The surface this nanobody covers is made mostly of beta strands, with a few loop residues at its margins. It belongs to an (S)-ureidoglycine aminohydrolase cupin domain-containing protein, and it offers a binder both aromatic side chains to lie against and backbone groups to pair with.

The target sequence, which may be one domain of the protein: MAGAVEERLGIKIERNPSEARLSELGIRSWPTWGCEVSEFPWTYSGTETCYLIRGKVKVTPAGETDSVEFGAGDLVIFPDGMSCTWKVSEAVHKHYRFD

The starting nanobody: EVQLVESGGGLVQAGGSLRLFCAASGFTVSDYNMAWLRQAPGKRREWVAYIMKPGASAYADSVRDRFTISRDNAKNTVSLQMNSLKPEDTAIYFCAATGRDYMYLSDPDGYFEHWGQGTQVTVSS

Predicted starting complex, target first:
């Protein structure tokens, strides 16, 4: 069964959801965003749901030593108010939506 | 006509605080990715803080946990709260905007489409 949702360090990840799942959510109509290989602190004002078209990212929430890794084909949800560090090892292109 | 006008700069003692403001006209700040950048004497202009159209933000490592970028859509302004200021923070601070959907901060002069004239911040020891 595809689409099992896991949660680590407050970040929810659905690995490689089916095209039917993506269509149901309307993901490909959401705005896009990207960035180059880089490392930067990031702070969320609102809950972000994003789907990575391309990229490889390791996110370390503030105060944590462990990280969450995700990449192309993953649907990821970041909680409102999270501060973290993004370590981008492959350039990112993603659909996103804030709620 | 698009304009960005910075204010709030000045002289402050190390350890002190300042709040910079950027007033935008000719566009709505919530429709653009906005940033603060700075240029110290003899140095290249470098990004300091970046805020996406929807509410996510990033900071350069040198200012993380000391500076906060905020947007006030009612006043059409972006601000930078600067706490625990150090002499190394002395620079001209610029407000900048882009409609591009890609974050590219390694060459900000070529990336941002609109710029203010800057406001001086001087931190004395």
């Amino acid at each position: 069964m595809a689409g099992a949702v896991e949660e680590r360090l407050g970040i929810k990840i659905e690995r490689n959801p089916s095209e039917a799942r993506l269509s149901e959510l309307g993901i490909r109509s959401w705005p896009t965003w990207g960035c180059e290989v880089s490392e930067f602190p990031w702070t969320y004002s609102g809950t972000e749901t994003c789907y990575l078209i391309r990229g490889k990212v390791k996110v370390t929430p503030a105060g944590e030593t462990d990280s969450v890794e995700f990449g192309a084909g993953d649907l990821v949800i970041f909680p409102d108010g999270m501060s973290c560090t993004w370590k981008v090892s492959e350039a990112v292109h993603k659909h996103y939506r804030f709620d | 006509e698009v304009q960005l006008v910075e204010s709030g700069g000045g002289l402050v003692q190390a350890g002190g605080s300042l709040r910079l403001f950027c007033a935008a006209s000719g566009f709505t700040v919530s429709d653009y990715n906005m940033a603060w950048l700075r240029q110290a004497p003899g140095k290249r202009r470098e990004w300091v803080a970046y805020i996406m159209k929807p509410g996510a933000s990033a900071y350069a490592d040198s200012v993380r946990d000391r500076f906060t970028i905020s947007r006030d859509n009612a006043k059409n302004t972006v601000s930078l709260q600067m706490n625990s200021l150090k002499p190394e923070d002395t620079a001209i601070y610029f407000c900048a905007a882009t409609g591009r959907d890609y974050m590219y901060l390694s060459d900000p002069d070529g990336y941002f489409e609109h710029w203010g004239q800057g406001t001086q911040v001087t931190v004395s020891s």

Residues are numbered sequentially along each chain, not by an antibody scheme. The nanobody meets the target mainly through two of its binding loops, CDR2 and CDR3. Every structure here is predicted, and every outcome is computed from those structures rather than measured. Each candidate carries one nanobody mutation and is compared with the reference, meaning the best design so far.

Tyr50His, in CDR2, is predicted to weaken binding. In the reference, the tyrosine rests against the target's Trp42, whereas the histidine candidate cannot be placed reliably. Histidine keeps a flat ring but is smaller and more polar, so it may be a poorer partner for the largely nonpolar tryptophan.

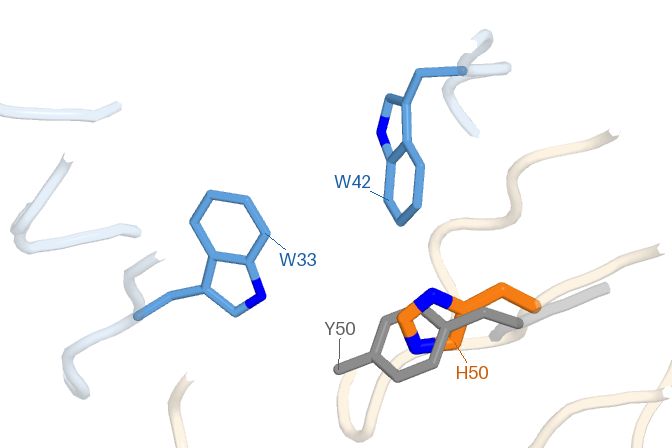
Tyr50His beside the target's Trp33 and Trp42, with the old side chain in gray, the new one in orange and target residues in blue. These views use one predicted model apiece and draw its polar contacts as dashes; the text goes by what most predictions agree on, which may be fewer bonds.

Met52Ile, also in CDR2, ranks lower than the reference. The methionine touches an aromatic cluster on the target, formed by Trp33, Trp42 and Tyr96, and with isoleucine the binding arrangement becomes uncertain. Both side chains are hydrophobic, which points to shape: flexible methionine can bend between rings, while isoleucine branches next to the backbone.

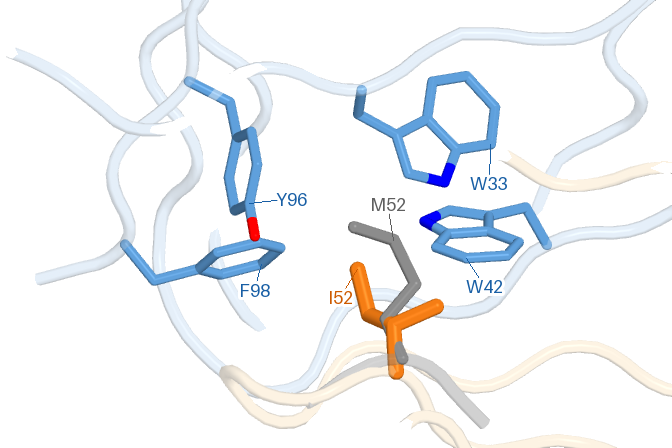
Met52Ile with the target's Trp33, Trp42, Tyr96 and Phe98.

Further along CDR2, Ala58Asp gives a predicted loss. The alanine's methyl group sits against the target's Trp42, and no dependable model emerges for the aspartate. A carboxylate is larger and costly to strip of water, so either its size or its charge could be unwelcome beside the ring.

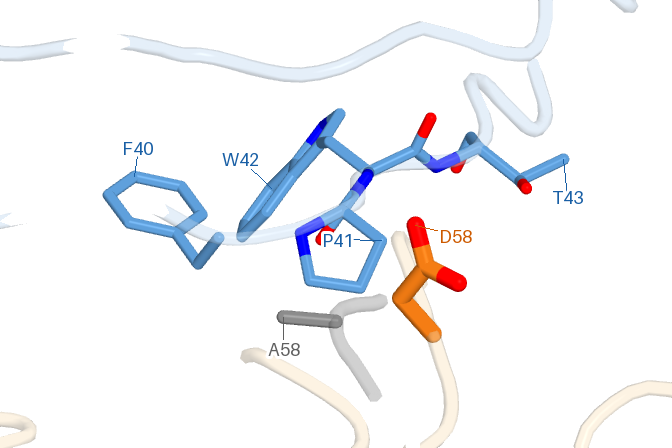
Ala58Asp alongside the target strand from Phe40 to Thr43.

In CDR3, Tyr102Arg is predicted to diminish binding. The tyrosine lies over the target's Gly34 and Cys35 and hydrogen bonds to the backbone of Glu36. The arginine's position is unresolved, but a broad ring plausibly covers this stretch better than a flexible, charged chain.

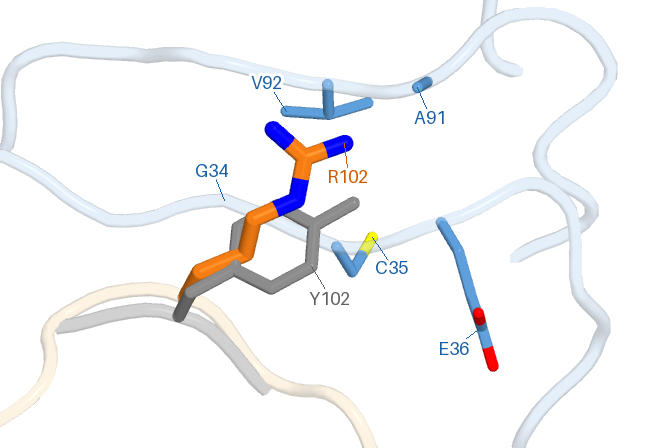
Tyr102Arg with the target's Gly34, Cys35, Glu36, Ala91 and Val92.

Tyr59Leu, in CDR2, is predicted to strengthen binding. Tyrosine and leucine alike only graze the target's Pro41, so the contacts at this position do not explain the gain. The mutation is carried forward, and this candidate becomes the reference.

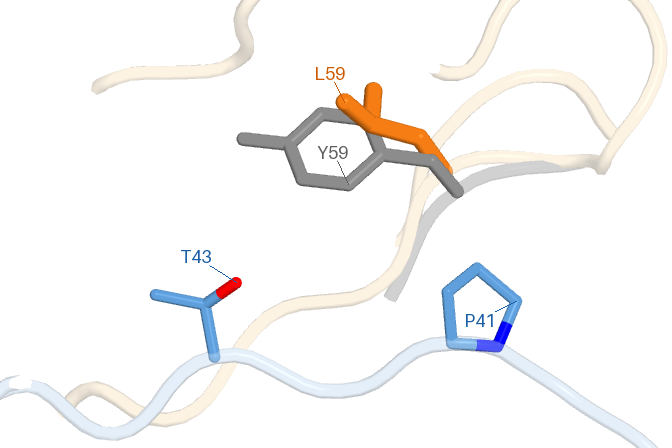
Tyr59Leu near the target's Pro41 and Thr43.

With Met103His in CDR3, the nanobody is predicted to bind more weakly. The methionine nestles among the target's Trp33, Cys35, Phe40 and Trp42, while its backbone hydrogen bonds to that of Gly34. Histidine merely brushes Gly34, Cys35 and Glu36, and the nanobody's Met52 also loses contact with the target's Tyr96. A rigid, polar ring seems unable to settle into this hydrophobic site.

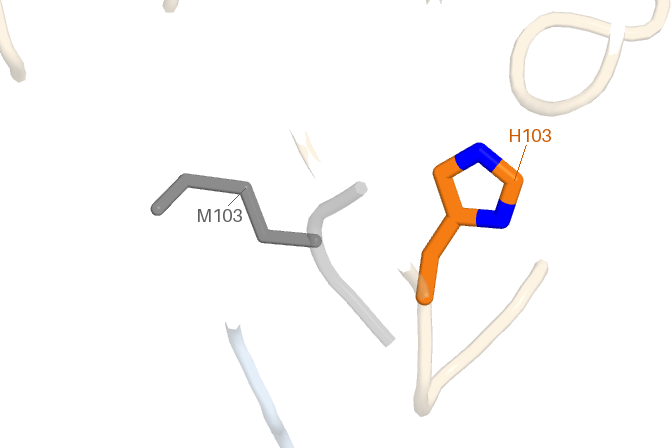
Met103His, with the old binder laid onto the new pose and no target residue close enough to be drawn.

At the same position, Met103Val brings a large predicted loss. The valine candidate has no trustworthy placement, so the explanation rests on what methionine does. Valine is nonpolar but short and branched, and probably cannot span the distance to the target's Trp33, Phe40 and Trp42. Hydrophobic character alone appears insufficient here.

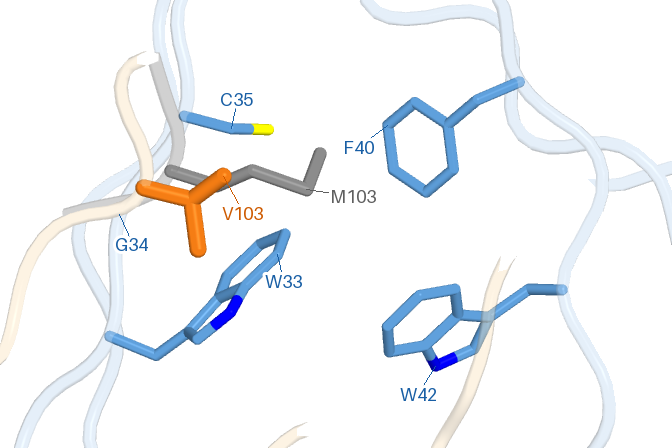
Met103Val with the target's Trp33, Gly34, Cys35, Phe40 and Trp42.

The CDR3 mutation Asp101Ser ranks lower. In the current reference, the aspartate both touches and hydrogen bonds to the target's Thr32, and its backbone pairs with Gly34. Serine preserves only the backbone bond. The shorter side chain probably falls short of the threonine, suggesting that this position contributes more than its main chain.

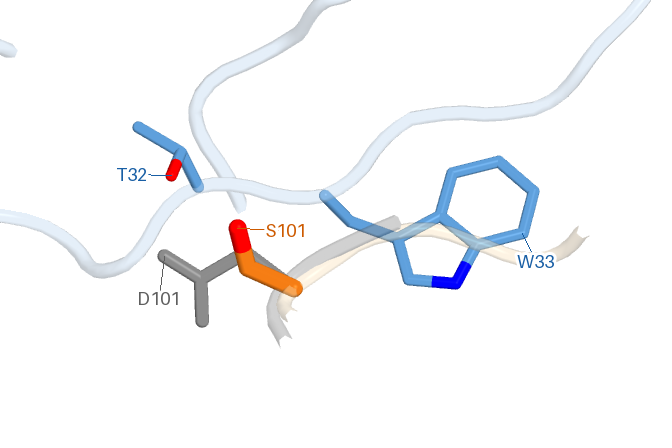
Asp101Ser beside the target's Thr32 and Trp33.

Tyr102Arg, now made on the reference carrying Leu59, again gives a predicted loss. Here the tyrosine covers the target's Gly34 and Cys35 and hydrogen bonds to the backbone of Cys35 and Glu36. Arginine retains just the contact with Gly34. Although the target's acidic Glu36 is close, no salt bridge appears, so a nearby opposite charge is no guarantee of pairing.

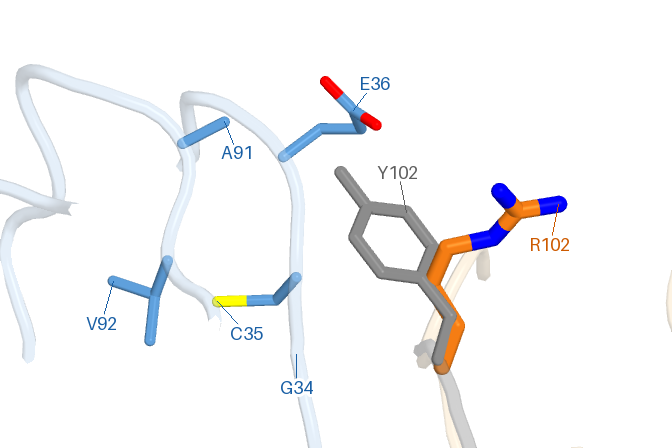
Tyr102Arg shown with target residues Gly34 to Glu36, Ala91 and Val92.

Pro54Ile, in CDR2, is predicted to boost binding. Proline contacts the target's Tyr96 and Phe98, and isoleucine keeps only Phe98. Nearby, the nanobody's Gly55 regains a backbone hydrogen bond with the target's Ser45 that was present at the start, while its Ala56 comes away from Phe98. Removing proline's ring constraint may let the loop align its backbone better, even at some cost in packing. Ile54 joins Leu59 in the reference.

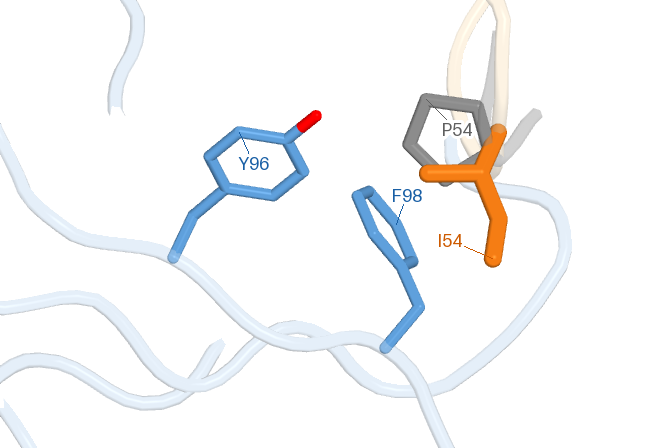
Pro54Ile with the target's Tyr96 and Phe98.

Ser57His, in the same loop, is predicted to diminish binding. Both residues form a backbone hydrogen bond with the target's Thr43, and histidine adds packing against that threonine and a hydrogen bond to Ser45. Elsewhere, however, the nanobody's Met52 parts from the target's Tyr96, and its Asp101 loses the hydrogen bond to Thr32. Accommodating the larger residue may shift the binder enough to outweigh the local additions.

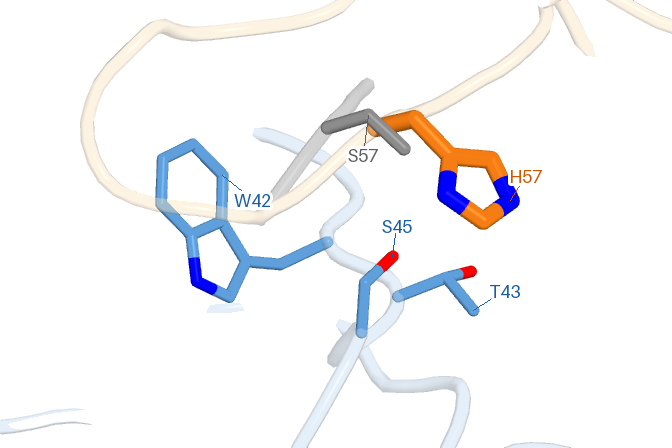
Ser57His next to the target's Trp42, Thr43 and Ser45.

The candidate with Gly55Val in CDR2 ranks far lower. Glycine supplies the backbone hydrogen bond to the target's Ser45, and with valine the complex cannot be modelled with confidence. Glycine fits tight spaces and adopts backbone angles that are unfavorable for branched residues, so valine may crowd the target or distort the loop.

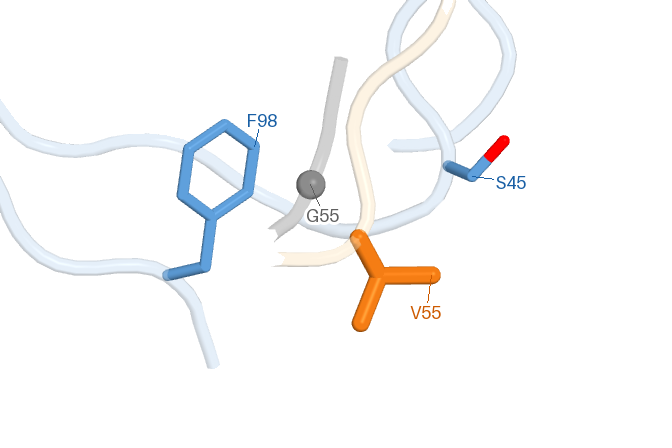
Gly55Val near the target's Ser45 and Phe98.

With Tyr104Arg in CDR3, the nanobody is predicted to bind more tightly. Old and new side chains both lie against the target's Glu36, and the nanobody's Asp101 gives up its hydrogen bond to Thr32. A positive charge beside the glutamate is a plausible advantage, but this model shows no salt bridge, so that remains an inference. The new reference carries Ile54, Leu59 and Arg104.

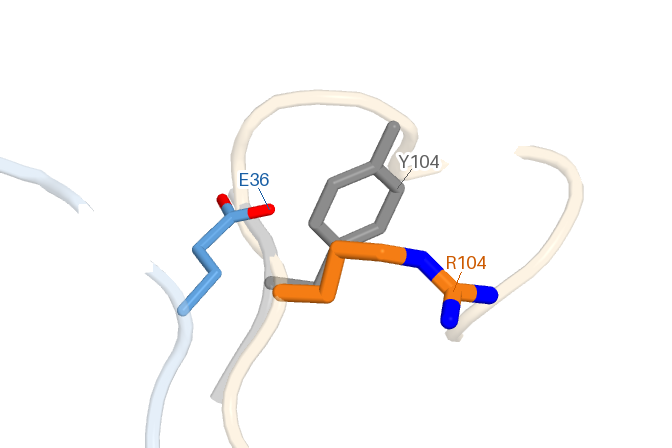
Tyr104Arg beside the target's Glu36.

Back in CDR2, Ser57Lys is predicted to weaken binding greatly. The backbone hydrogen bond to the target's Thr43 survives, and the contacts leave the drop unexplained. Taken with the histidine result, it suggests that a small side chain suits this position, with lysine's charge perhaps an added burden.

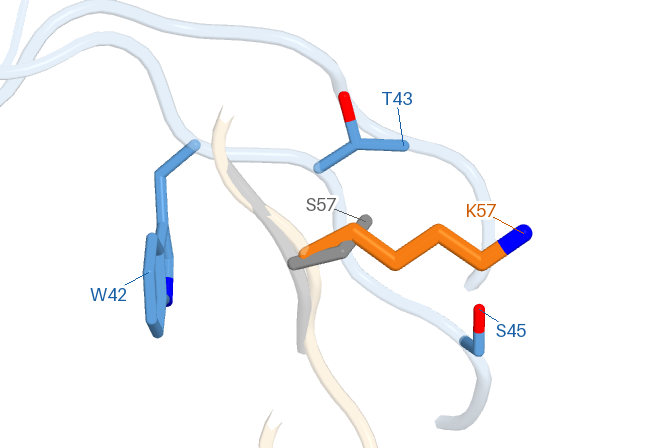
Ser57Lys with the target's Trp42, Thr43 and Ser45.

Met103Val, repeated on the present reference, once more ranks far lower. Methionine's fit among the target's Trp33, Cys35, Phe40 and Trp42 gives way to an uncertain arrangement. The mutations adopted at nanobody positions 54 and 104 evidently do not compensate for shortening this side chain.

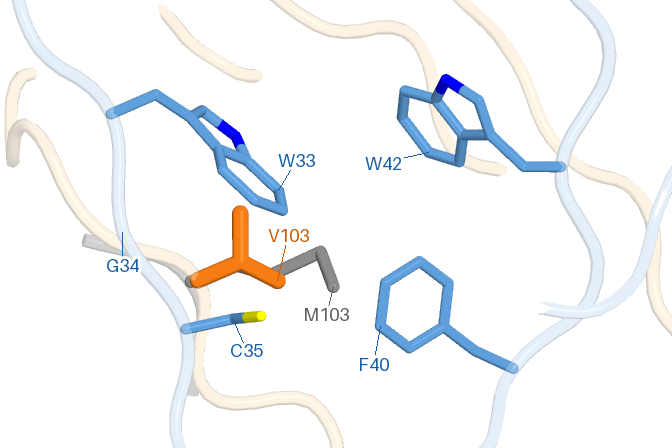
Met103Val shown with target residues Trp33 to Cys35, Phe40 and Trp42.

Ser106Gly, in CDR3, produces a predicted loss. Serine hydrogen bonds to the target's Glu36, which glycine hardly reaches. The nanobody's Arg104 now forms a salt bridge with that glutamate, yet this does not rescue the candidate. The serine's bond may be worth more, or glycine may leave the loop too flexible.

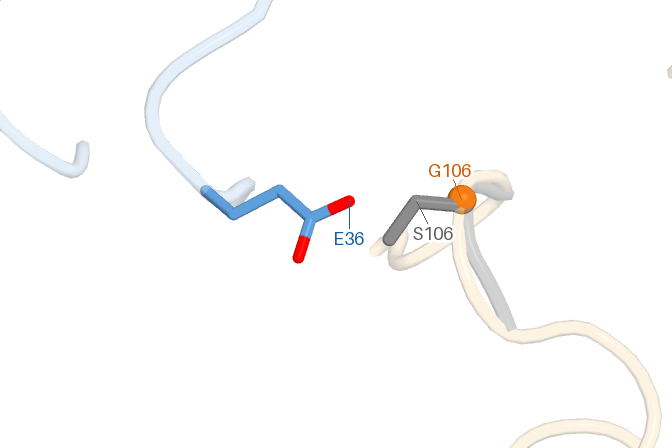
Ser106Gly near the target's Glu36.

Tyr50Met, in CDR2, leaves predicted binding essentially unchanged. Methionine makes only glancing contact with the target's Trp42, where tyrosine lies against it. The nanobody's Met52 loses the target's Trp33 and Tyr96, while its Ile54 picks up Tyr96. Since methionine is tolerated and histidine was not, nonpolar character may matter more here than a ring. The reference keeps Tyr50.

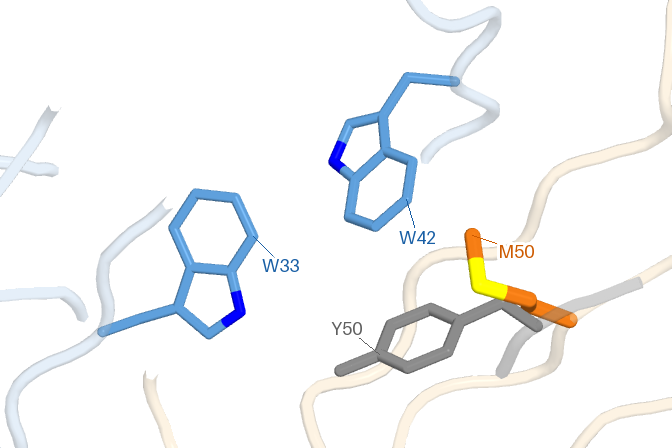
Tyr50Met with the target's Trp33 and Trp42.

The CDR2 candidate Ala58Tyr is predicted to bind much more weakly. Alanine touches only the target's Trp42, whereas tyrosine also reaches Phe40 and Pro41, and the nanobody's Leu105 gains contact with Phe40. These additions do not account for the loss. The bulky ring may strain a close fit, and a longer list of contacts need not mean a better interface.

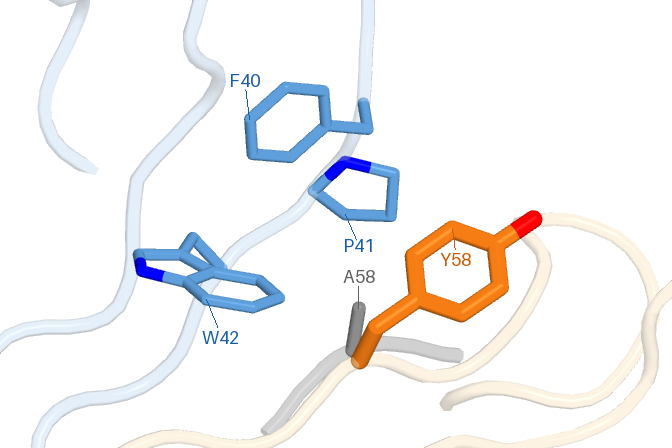
Ala58Tyr beside the target's Phe40, Pro41 and Trp42.

Ala58Trp also gives a large predicted loss. Alanine's compact contact with the target's Trp42 is replaced by a model too uncertain to interpret. Aspartate, tyrosine and tryptophan differ in chemistry but all exceed alanine in size, so limited room is the simplest shared explanation.

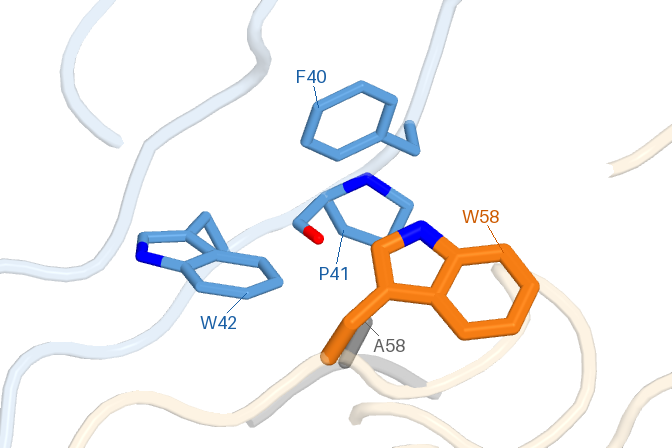
Ala58Trp with the target's Phe40, Pro41 and Trp42.

The best design overall combines Pro54Ile, Tyr59Leu and Tyr104Arg. It ranks far higher than the starting nanobody, and its interface is predicted with moderate confidence.

Its sequence: EVQLVESGGGLVQAGGSLRLFCAASGFTVSDYNMAWLRQAPGKRREWVAYIMKIGASALADSVRDRFTISRDNAKNTVSLQMNSLKPEDTAIYFCAATGRDYMRLSDPDGYFEHWGQGTQVTVSS

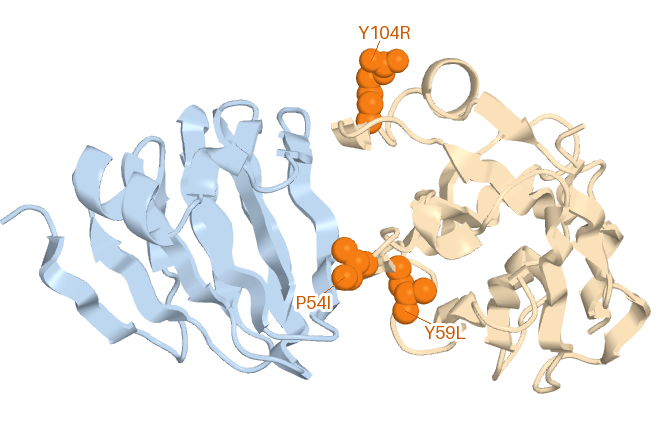
The whole final complex, with the target in pale blue, the nanobody in pale orange and the side chains changed by Pro54Ile, Tyr59Leu and Tyr104Arg as orange spheres.

Against this target, the predictions favor flexible, nonpolar side chains on the aromatic patch around Trp33 and Trp42. The nanobody's Met52 and Met103 fill that role, supported by tyrosine at position 50, where methionine does about as well. They also favor small residues where CDR2 runs close to the target: Gly55 and Ser57 for backbone pairing with Ser45 and Thr43, and Ala58 against Trp42. Isoleucine is preferred to proline at position 54, beside the target's Phe98, and leucine to tyrosine at position 59, for reasons the contacts leave open.

In CDR3, the favored pattern pairs the backbones of Asp101 and Met103 with the target's Gly34, keeps the aspartate against Thr32 and lays Tyr102 over Gly34 and Cys35. The target's Glu36 is best met by the positively charged Arg104 and a hydrogen bond from Ser106. The changes to avoid, on these predictions, are branching next to the backbone at positions 52, 55 and 103, histidine at 50 or 103, added bulk at 57 or 58, and replacements that give up the side-chain contacts at 101, 102 or 106.